Sequence edits in a minibinder against a Streptomycetaceae acyltransferase

The target is 1-acyl-sn-glycerol-3-phosphate acyltransferase from Streptomycetaceae.

Target sequence: MSEASSDRAPSGRTPSAEAPSVRGAEVGRRIGVGLMYGLWKPRVLGAWKVPTTGPVILAVNHSHNIDGPMVMGVAPRPTHFLIKKEAFIGPLDPFLLGIGQVKVDRSTADRTAITQALAVLEHGGVLGIFPEGTRGEGDFASLRAGLSYFAVRSGAPIVPVAVLGSTERRGRLIKGLPPLRSRVDVVFGDPFEAGDGSGRRTRKALDEATERIQKQLGAHLDHARRLTGRGCSHPPGDDPRTPGSQERRPG

Starting binder sequence: SKLEEWKESFIEMLDHPNITLDHMLDVLFIIEMYVEGDPNAKDWGRDMLKEVKKYLKKYIKKHKLNEDDLKKVEDIKRVVKDIEEEAQ

Structure prediction before any mutation:
Amino acid sequence: MSEASSDRAPSGRTPSAEAPSVRGAEVGRRIGVGLMYGLWKPRVLGAWKVPTTGPVILAVNHSHNIDGPMVMGVAPRPTHFLIKKEAFIGPLDPFLLGIGQVKVDRSTADRTAITQALAVLEHGGVLGIFPEGTRGEGDFASLRAGLSYFAVRSGAPIVPVAVLGSTERRGRLIKGLPPLRSRVDVVFGDPFEAGDGSGRRTRKALDEATERIQKQLGAHLDHARRLTGRGCSHPPGDDPRTPGSQERRPG
Amino acid sequence: SKLEEWKESFIEMLDHPNITLDHMLDVLFIIEMYVEGDPNAKDWGRDMLKEVKKYLKKYIKKHKLNEDDLKKVEDIKRVVKDIEEEAQ
């Protein structure tokens, strides 16, 4: 019996969690394509930067539930997102699980979600994370720590992804969603490594990785805004601080 | 409650004959998140750290450790110490 054999021990019930369905994620990707190109006008920049093989972590800037399906539909590979359990409402629960997405209970941060995320990466898959979702205390600290851990643990490069919606207010029918048929930009950035190459997972090493990740994600978001012209706080010719147009309306 | 279910689950994982040093680090990461996120989990966290230390000693006695393994053992010990300080 060789010690190399024991290190390659077959998947047991405990160390290898059940990986989410890859075929399901491919189906979800195809559904996302139809939905995004049917309801909106996505413009995808830099998708070719996503490594074609091997584990990858997509770190997406946005916090709204629509961003997961949007990225799934435009990413070049099937993607497994960590999705808050609040999104698994009614029939969406078996649907999201069926398309290979990972449910996360933030209040109890369970072992299943973490081990499923690691299993995705161990099988060379693409893991999607929203480390800077809606502004929230403590919750994003845990997600940032998880992102750093997954990246260092797996050695997977991180690809930053900026999802930038239309800033036009006219035609918006649903709060929190871009107007139907509007242009939505999805900008993929250059892959980067979170760790320093040592593979160390001490608190100090993970804090340093988290700082590096936050710097890279911030820089990418700024770059994506400049690239797409979305750094402006309001559209040209429709300045909300210009009350004259409202005064000319009889009310 | 949920902490008791997690304790049983983690001990079962740690006792698995195919456990690796990476799995021990994964368990420690989860323990740290619970200790940071729930003040009521500090006693549970300290108990779990005793279990991790026990299984680490068992692992070291059973296996021939290469240079990478020794670095992981050092990291496990440092993470345990960090969590112990956080849990008191």

All structures and effects of edits described here are computed predictions, not measurements.

Round 1 evaluates F29S/D75E, which greatly hurts predicted binding. In the starting design, our first incumbent, Phe29 on binder helix 2 rests against the target's Ile114, Ala145, Gly146 and Tyr149, while Asp75 on helix 4 forms a salt bridge with target Arg200. The variant has no reliable pose. Serine probably leaves a nonpolar patch uncovered, but either edit could be responsible.

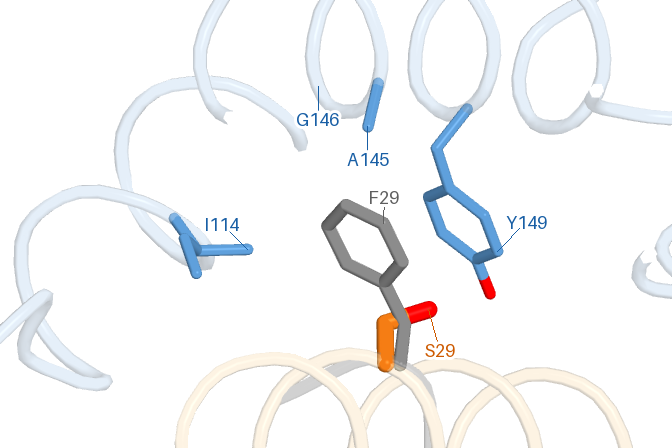
F29S overlaid on the incumbent's pose, with the old side chain gray, the new one orange, and target Ile114, Ala145, Gly146 and Tyr149 blue. The close-ups each come from a single predicted structure, whose polar contacts are dashed; the description keeps to bonds found in a majority of the models.

Once I30F/D75S is introduced in round 2, the design becomes a far weaker binder in the prediction, with no dependable placement. Ile30 on binder helix 2 ordinarily fits against target Arg111 and Ile114. Phenylalanine may be too bulky there, and serine at binder position 75 lacks the charge that pairs with target Arg200.

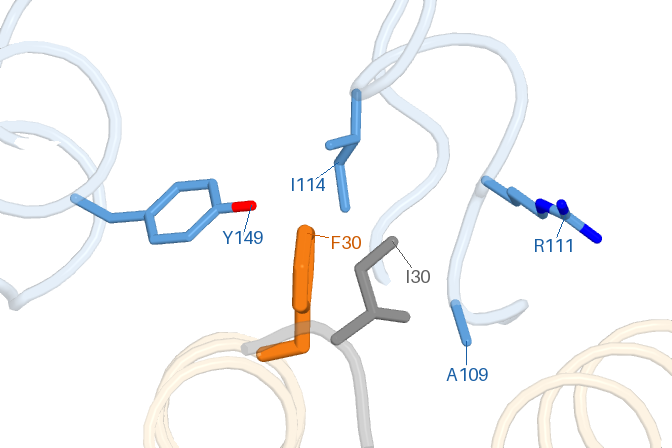
I30F beside target Ala109, Arg111, Ile114 and Tyr149.

In round 3, D26S/F29Y likely disfavors complex formation severely. The incumbent's Asp26, on helix 2, touches target Leu118, hydrogen bonds to Tyr149 and forms a salt bridge with Arg153. Serine removes that charge, while tyrosine at binder position 29 brings a hydroxyl to a mostly nonpolar patch. Either could explain why no convincing pose emerges.

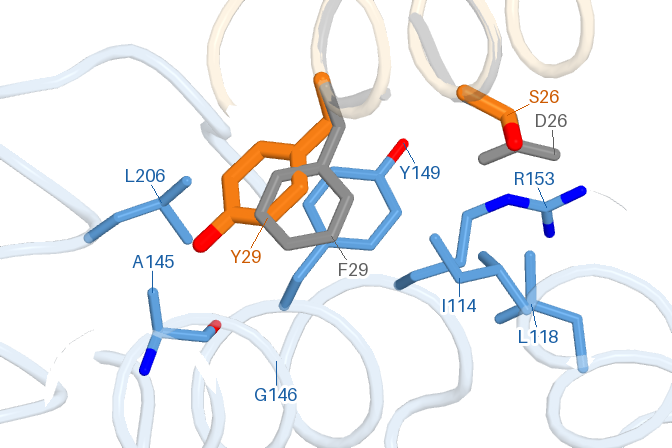
D26S/F29Y overlaid on the incumbent's pose, near target Ile114, Leu118, Tyr149 and Arg153.

Swapping in D82E in round 4 is expected to leave a much weaker binder. Asp82 on binder helix 4 lies against target Arg203. Glutamate keeps the charge and adds just one methylene, yet the variant cannot be placed with confidence. Side-chain length may matter here, though the contacts do not explain so large a loss.

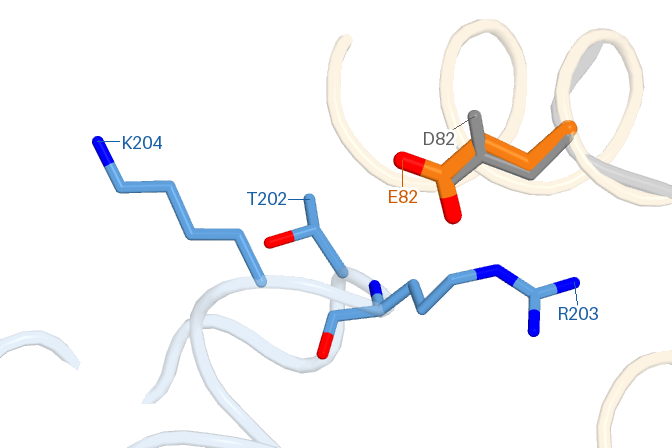
D82E overlaid on the incumbent's pose, near target Thr202, Arg203 and Lys204.

The round 5 mutant, E32Y/M33F, is classed as strongly affinity-reducing by prediction, and its pose is uncertain. On the incumbent's helix 2, Glu32 pairs with target Arg203, and Met33 grazes target Ala109 and Ile114. The edits remove a charge and replace flexible chains with rigid rings, effects this round cannot separate.

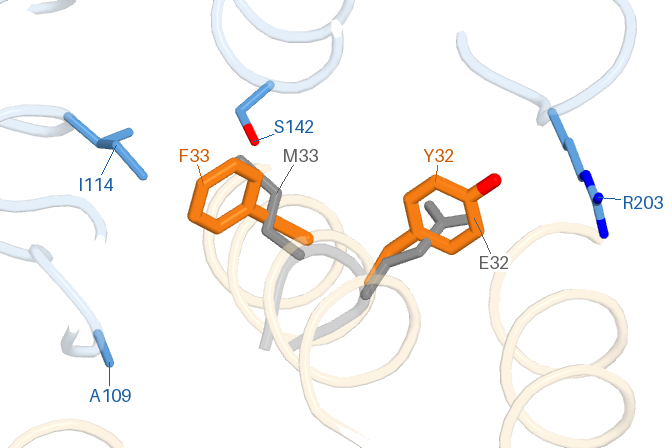
E32Y/M33F beside target Ala109, Ile114, Ser142 and Arg203.

Round 6 tests E74D/D82A, which badly hurts modelled binding and yields no trustworthy pose. Glu74 on binder helix 4 only brushes target Arg200, whereas binder Asp82 leans on target Arg203. Given round 4, trimming Asp82 to alanine is the likelier cause, although it is not tested alone.

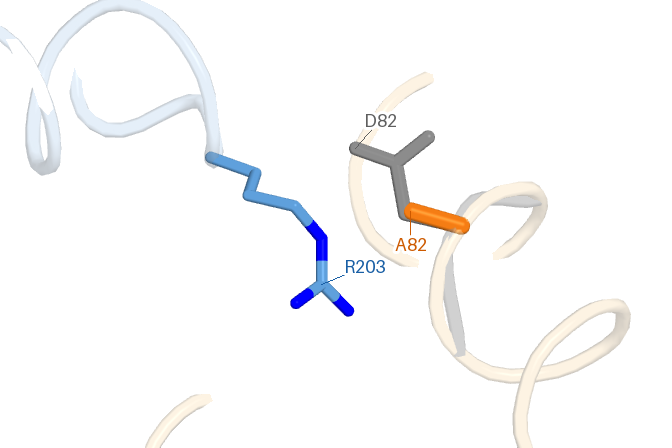
D82A overlaid on the incumbent's pose, near target Arg203.

With D26Q introduced in round 7, predicted binding becomes far weaker, and no clear pose remains. Glutamine can still hydrogen bond, but it is longer than aspartate and neutral. This single edit suggests that binder position 26 needs a short, charged side chain to engage target Tyr149 and Arg153 together.

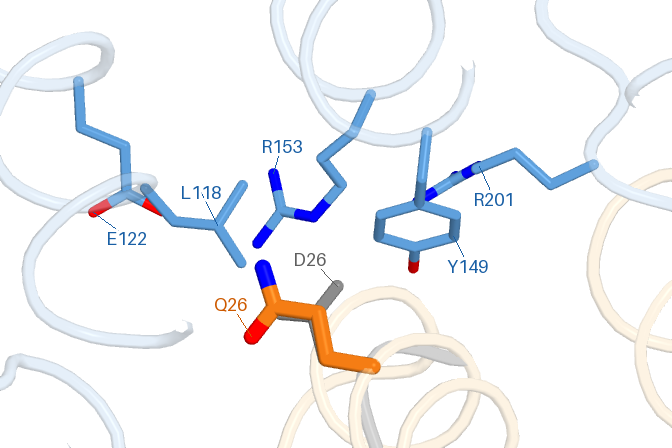
D26Q overlaid on the incumbent's pose, near target Leu118, Tyr149 and Arg153.

In round 8, L25A/D82G likely disfavors complex formation by a wide margin, leaving the pose unresolved. Leu25 on binder helix 2 meets target Tyr149 through a backbone hydrogen bond, which alanine could in principle keep. Glycine at binder position 82 removes the side chain facing target Arg203 and may also loosen helix 4.

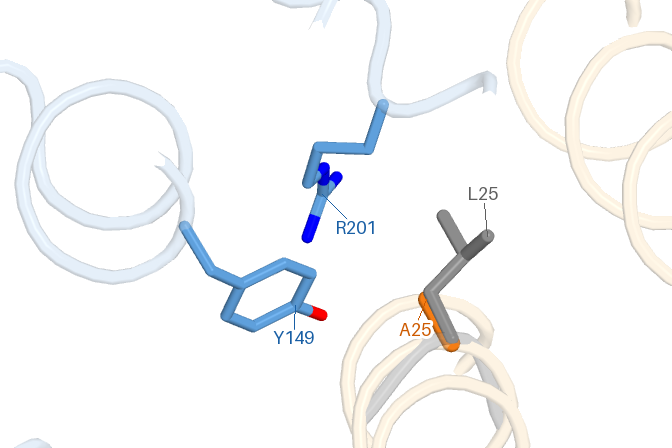
L25A overlaid on the incumbent's pose, near target Tyr149 and Arg201.

Swapping in R78E in round 9 is predicted to make a stronger binder. Arg78 on binder helix 4 holds a positive charge close to target Arg200. Glu78 forms a salt bridge with that arginine instead and keeps the contact with target Thr202. Turning repulsion into attraction plausibly explains the gain, and this variant becomes the incumbent.

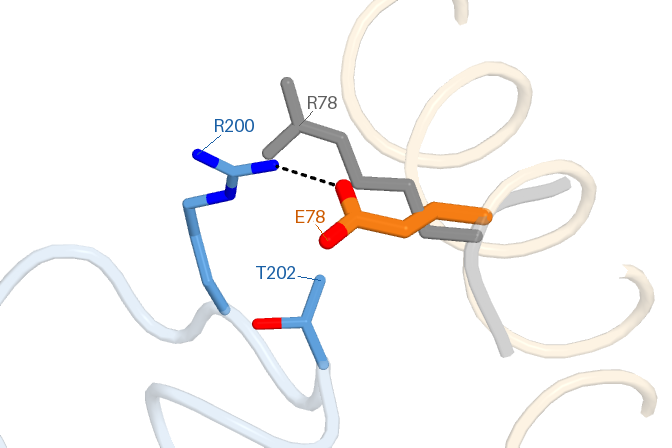
R78E beside target Arg200 and Thr202.

For round 10's mutant, N18Y/V79S, the computed verdict is sharply affinity-reducing. Asn18, in a binder loop, hydrogen bonds to the backbone of target Gly12 and Arg13, and Val79 on binder helix 4 lightly touches target Arg201 and Thr202. The variant finds no credible pose. Tyrosine may not reproduce the loop's hydrogen bonding, and serine gives up valine's nonpolar surface.

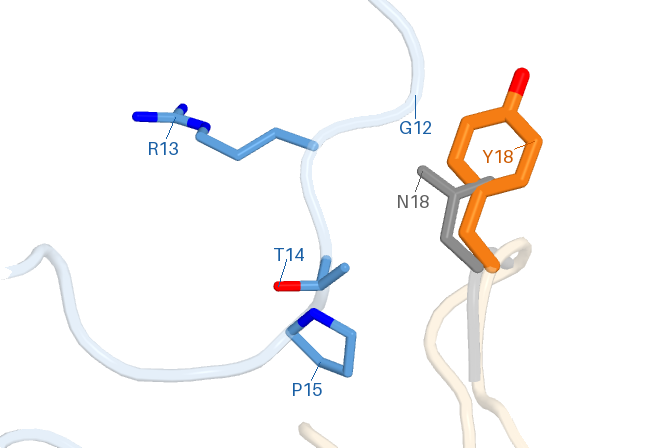
N18Y overlaid on the incumbent's pose, near target Gly12, Arg13, Thr14 and Pro15.

Round 11 evaluates H16G/F29A, which hurts predicted binding greatly. The binder loop loses the contact between its His16 and target Pro15. Binder Ala29 still reaches target Tyr149, but not Ala145 or Gly146. The pose shifts, with binder Trp6 leaving target Thr108 and binder Glu36 pairing with target Arg144. That new salt bridge apparently cannot repay the lost packing.

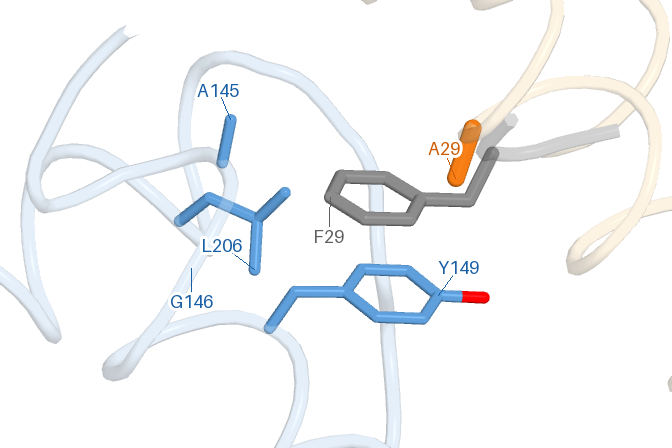
F29A beside target Ala145, Gly146, Tyr149 and Leu206.

Once W6L/Y34Q is introduced in round 12, the design is modelled as a tighter binder. On binder helix 1, Trp6 touches target Thr108, whereas Leu6 sits against target Arg111. On binder helix 2, Gln34 stays against target Ala109 but loses tyrosine's hydrogen bond to that residue's backbone and its contact with target Thr108. Smaller side chains may fit better, but the contacts offer no clear explanation. Both edits join R78E in the incumbent.

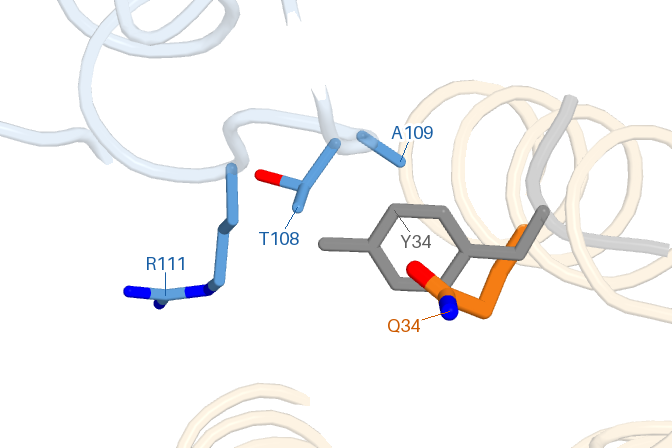
Y34Q beside target Thr108, Ala109 and Arg111.

In round 13, D75K likely disfavors complex formation heavily, and no reliable pose is found. Binder Asp75 touches target Thr202 and pairs with Arg200. Lysine reverses the charge, presumably creating the kind of repulsion that R78E relieves one helical turn away.

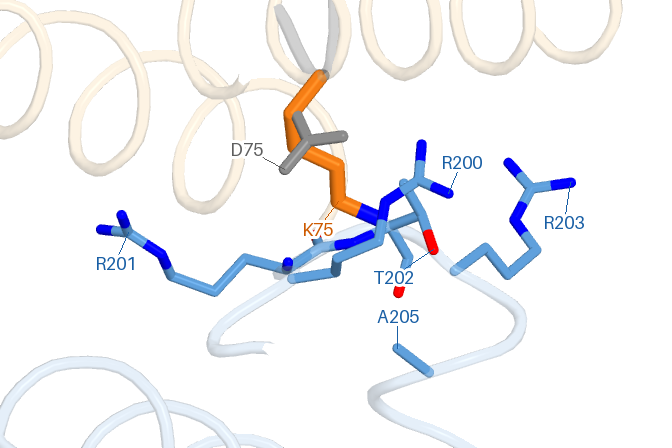
D75K overlaid on the incumbent's pose, near target Arg200, Arg201, Thr202 and Arg203.

Swapping in D26S/D82E in round 14 is expected to leave a far weaker binder, without a settled pose. Serine cannot keep binder Asp26's salt bridge to target Arg153. Glutamate lengthens binder Asp82, which now meets target Arg203 through a backbone hydrogen bond as well as packing. The accumulated gains evidently do not offset this pair.

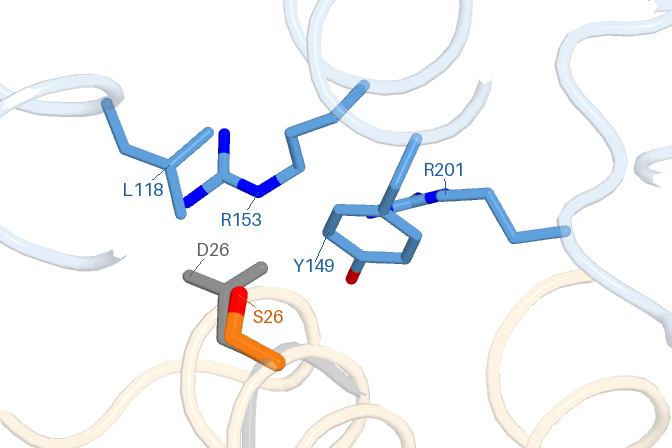
D26S overlaid on the incumbent's pose, near target Leu118, Tyr149, Arg153 and Arg201.

The round 15 mutant, S9Y, is classed as affinity-reducing in the prediction. Ser9 on binder helix 1 only skims target Arg111, while Tyr9 lies against it. The added contact does not explain the decline, but it shows that touching more of the target need not improve a design.

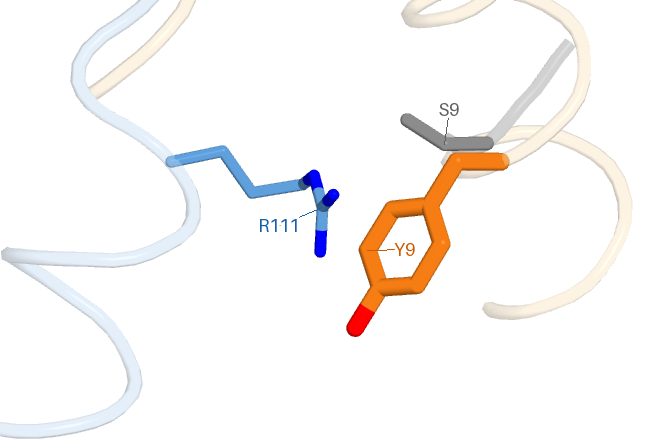
S9Y beside target Arg111.

Round 16 tests F10L/E86L, which helps predicted binding. Leu10 on binder helix 1 keeps phenylalanine's contact with target Arg111. Nearby, binder Met13 gains contacts with target Arg111 and Thr115, and binder Asn18 gains a hydrogen bond to the backbone of target Arg13. Leu86 on binder helix 4 makes no lasting contact, and the salt bridges from binder Glu86 and Glu32 to target Arg203 disappear. Closer seating of helix 1 may outweigh those losses, though neither edit can take sole credit. Both are kept.

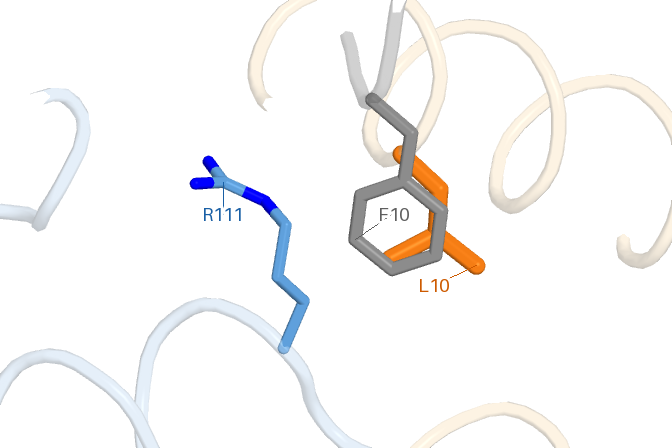
F10L beside target Arg111.

The best design overall carries W6L/F10L/Y34Q/R78E/E86L. It has a confidently modelled interface and is predicted to bind far better than the start.

Final binder sequence: SKLEELKESLIEMLDHPNITLDHMLDVLFIIEMQVEGDPNAKDWGRDMLKEVKKYLKKYIKKHKLNEDDLKKVEDIKEVVKDIEELAQ

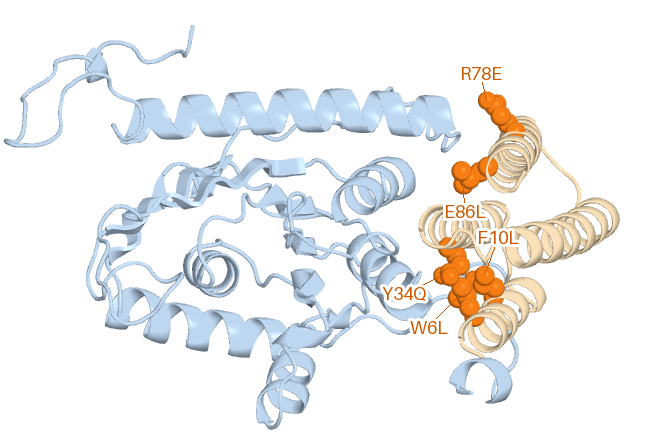
The whole final complex, with the target pale blue, the binder pale orange and side chains that differ from the start as orange spheres.

Against this arginine-rich site, the predictions favor well-placed acids around a nonpolar center. On binder helix 2, they favor aspartate at 26 for target Tyr149 and Arg153 and, judging only from paired edits, phenylalanine at 29 for target Gly146 and Tyr149 and isoleucine at 30 for target Arg111 and Ile114. On binder helix 4, they favor Asp75 and Glu78 facing target Arg200, and the short Asp82 facing target Arg203. Binder Glu86 appears dispensable, perhaps because Asp82 and Glu85 pair with that arginine in the final model.

Around target Thr108, Ala109 and Arg111, the predictions lean toward modest side chains over aromatic ones: the binder's Leu6, Ser9, Leu10 and Gln34. They also support keeping binder His16 and Asn18 along the target loop from Arg13 to Pro15, again on paired evidence. The changes to avoid are a positive charge near target Arg200, a small residue at binder position 29, and even conservative-looking replacements of binder Asp26 or Asp82.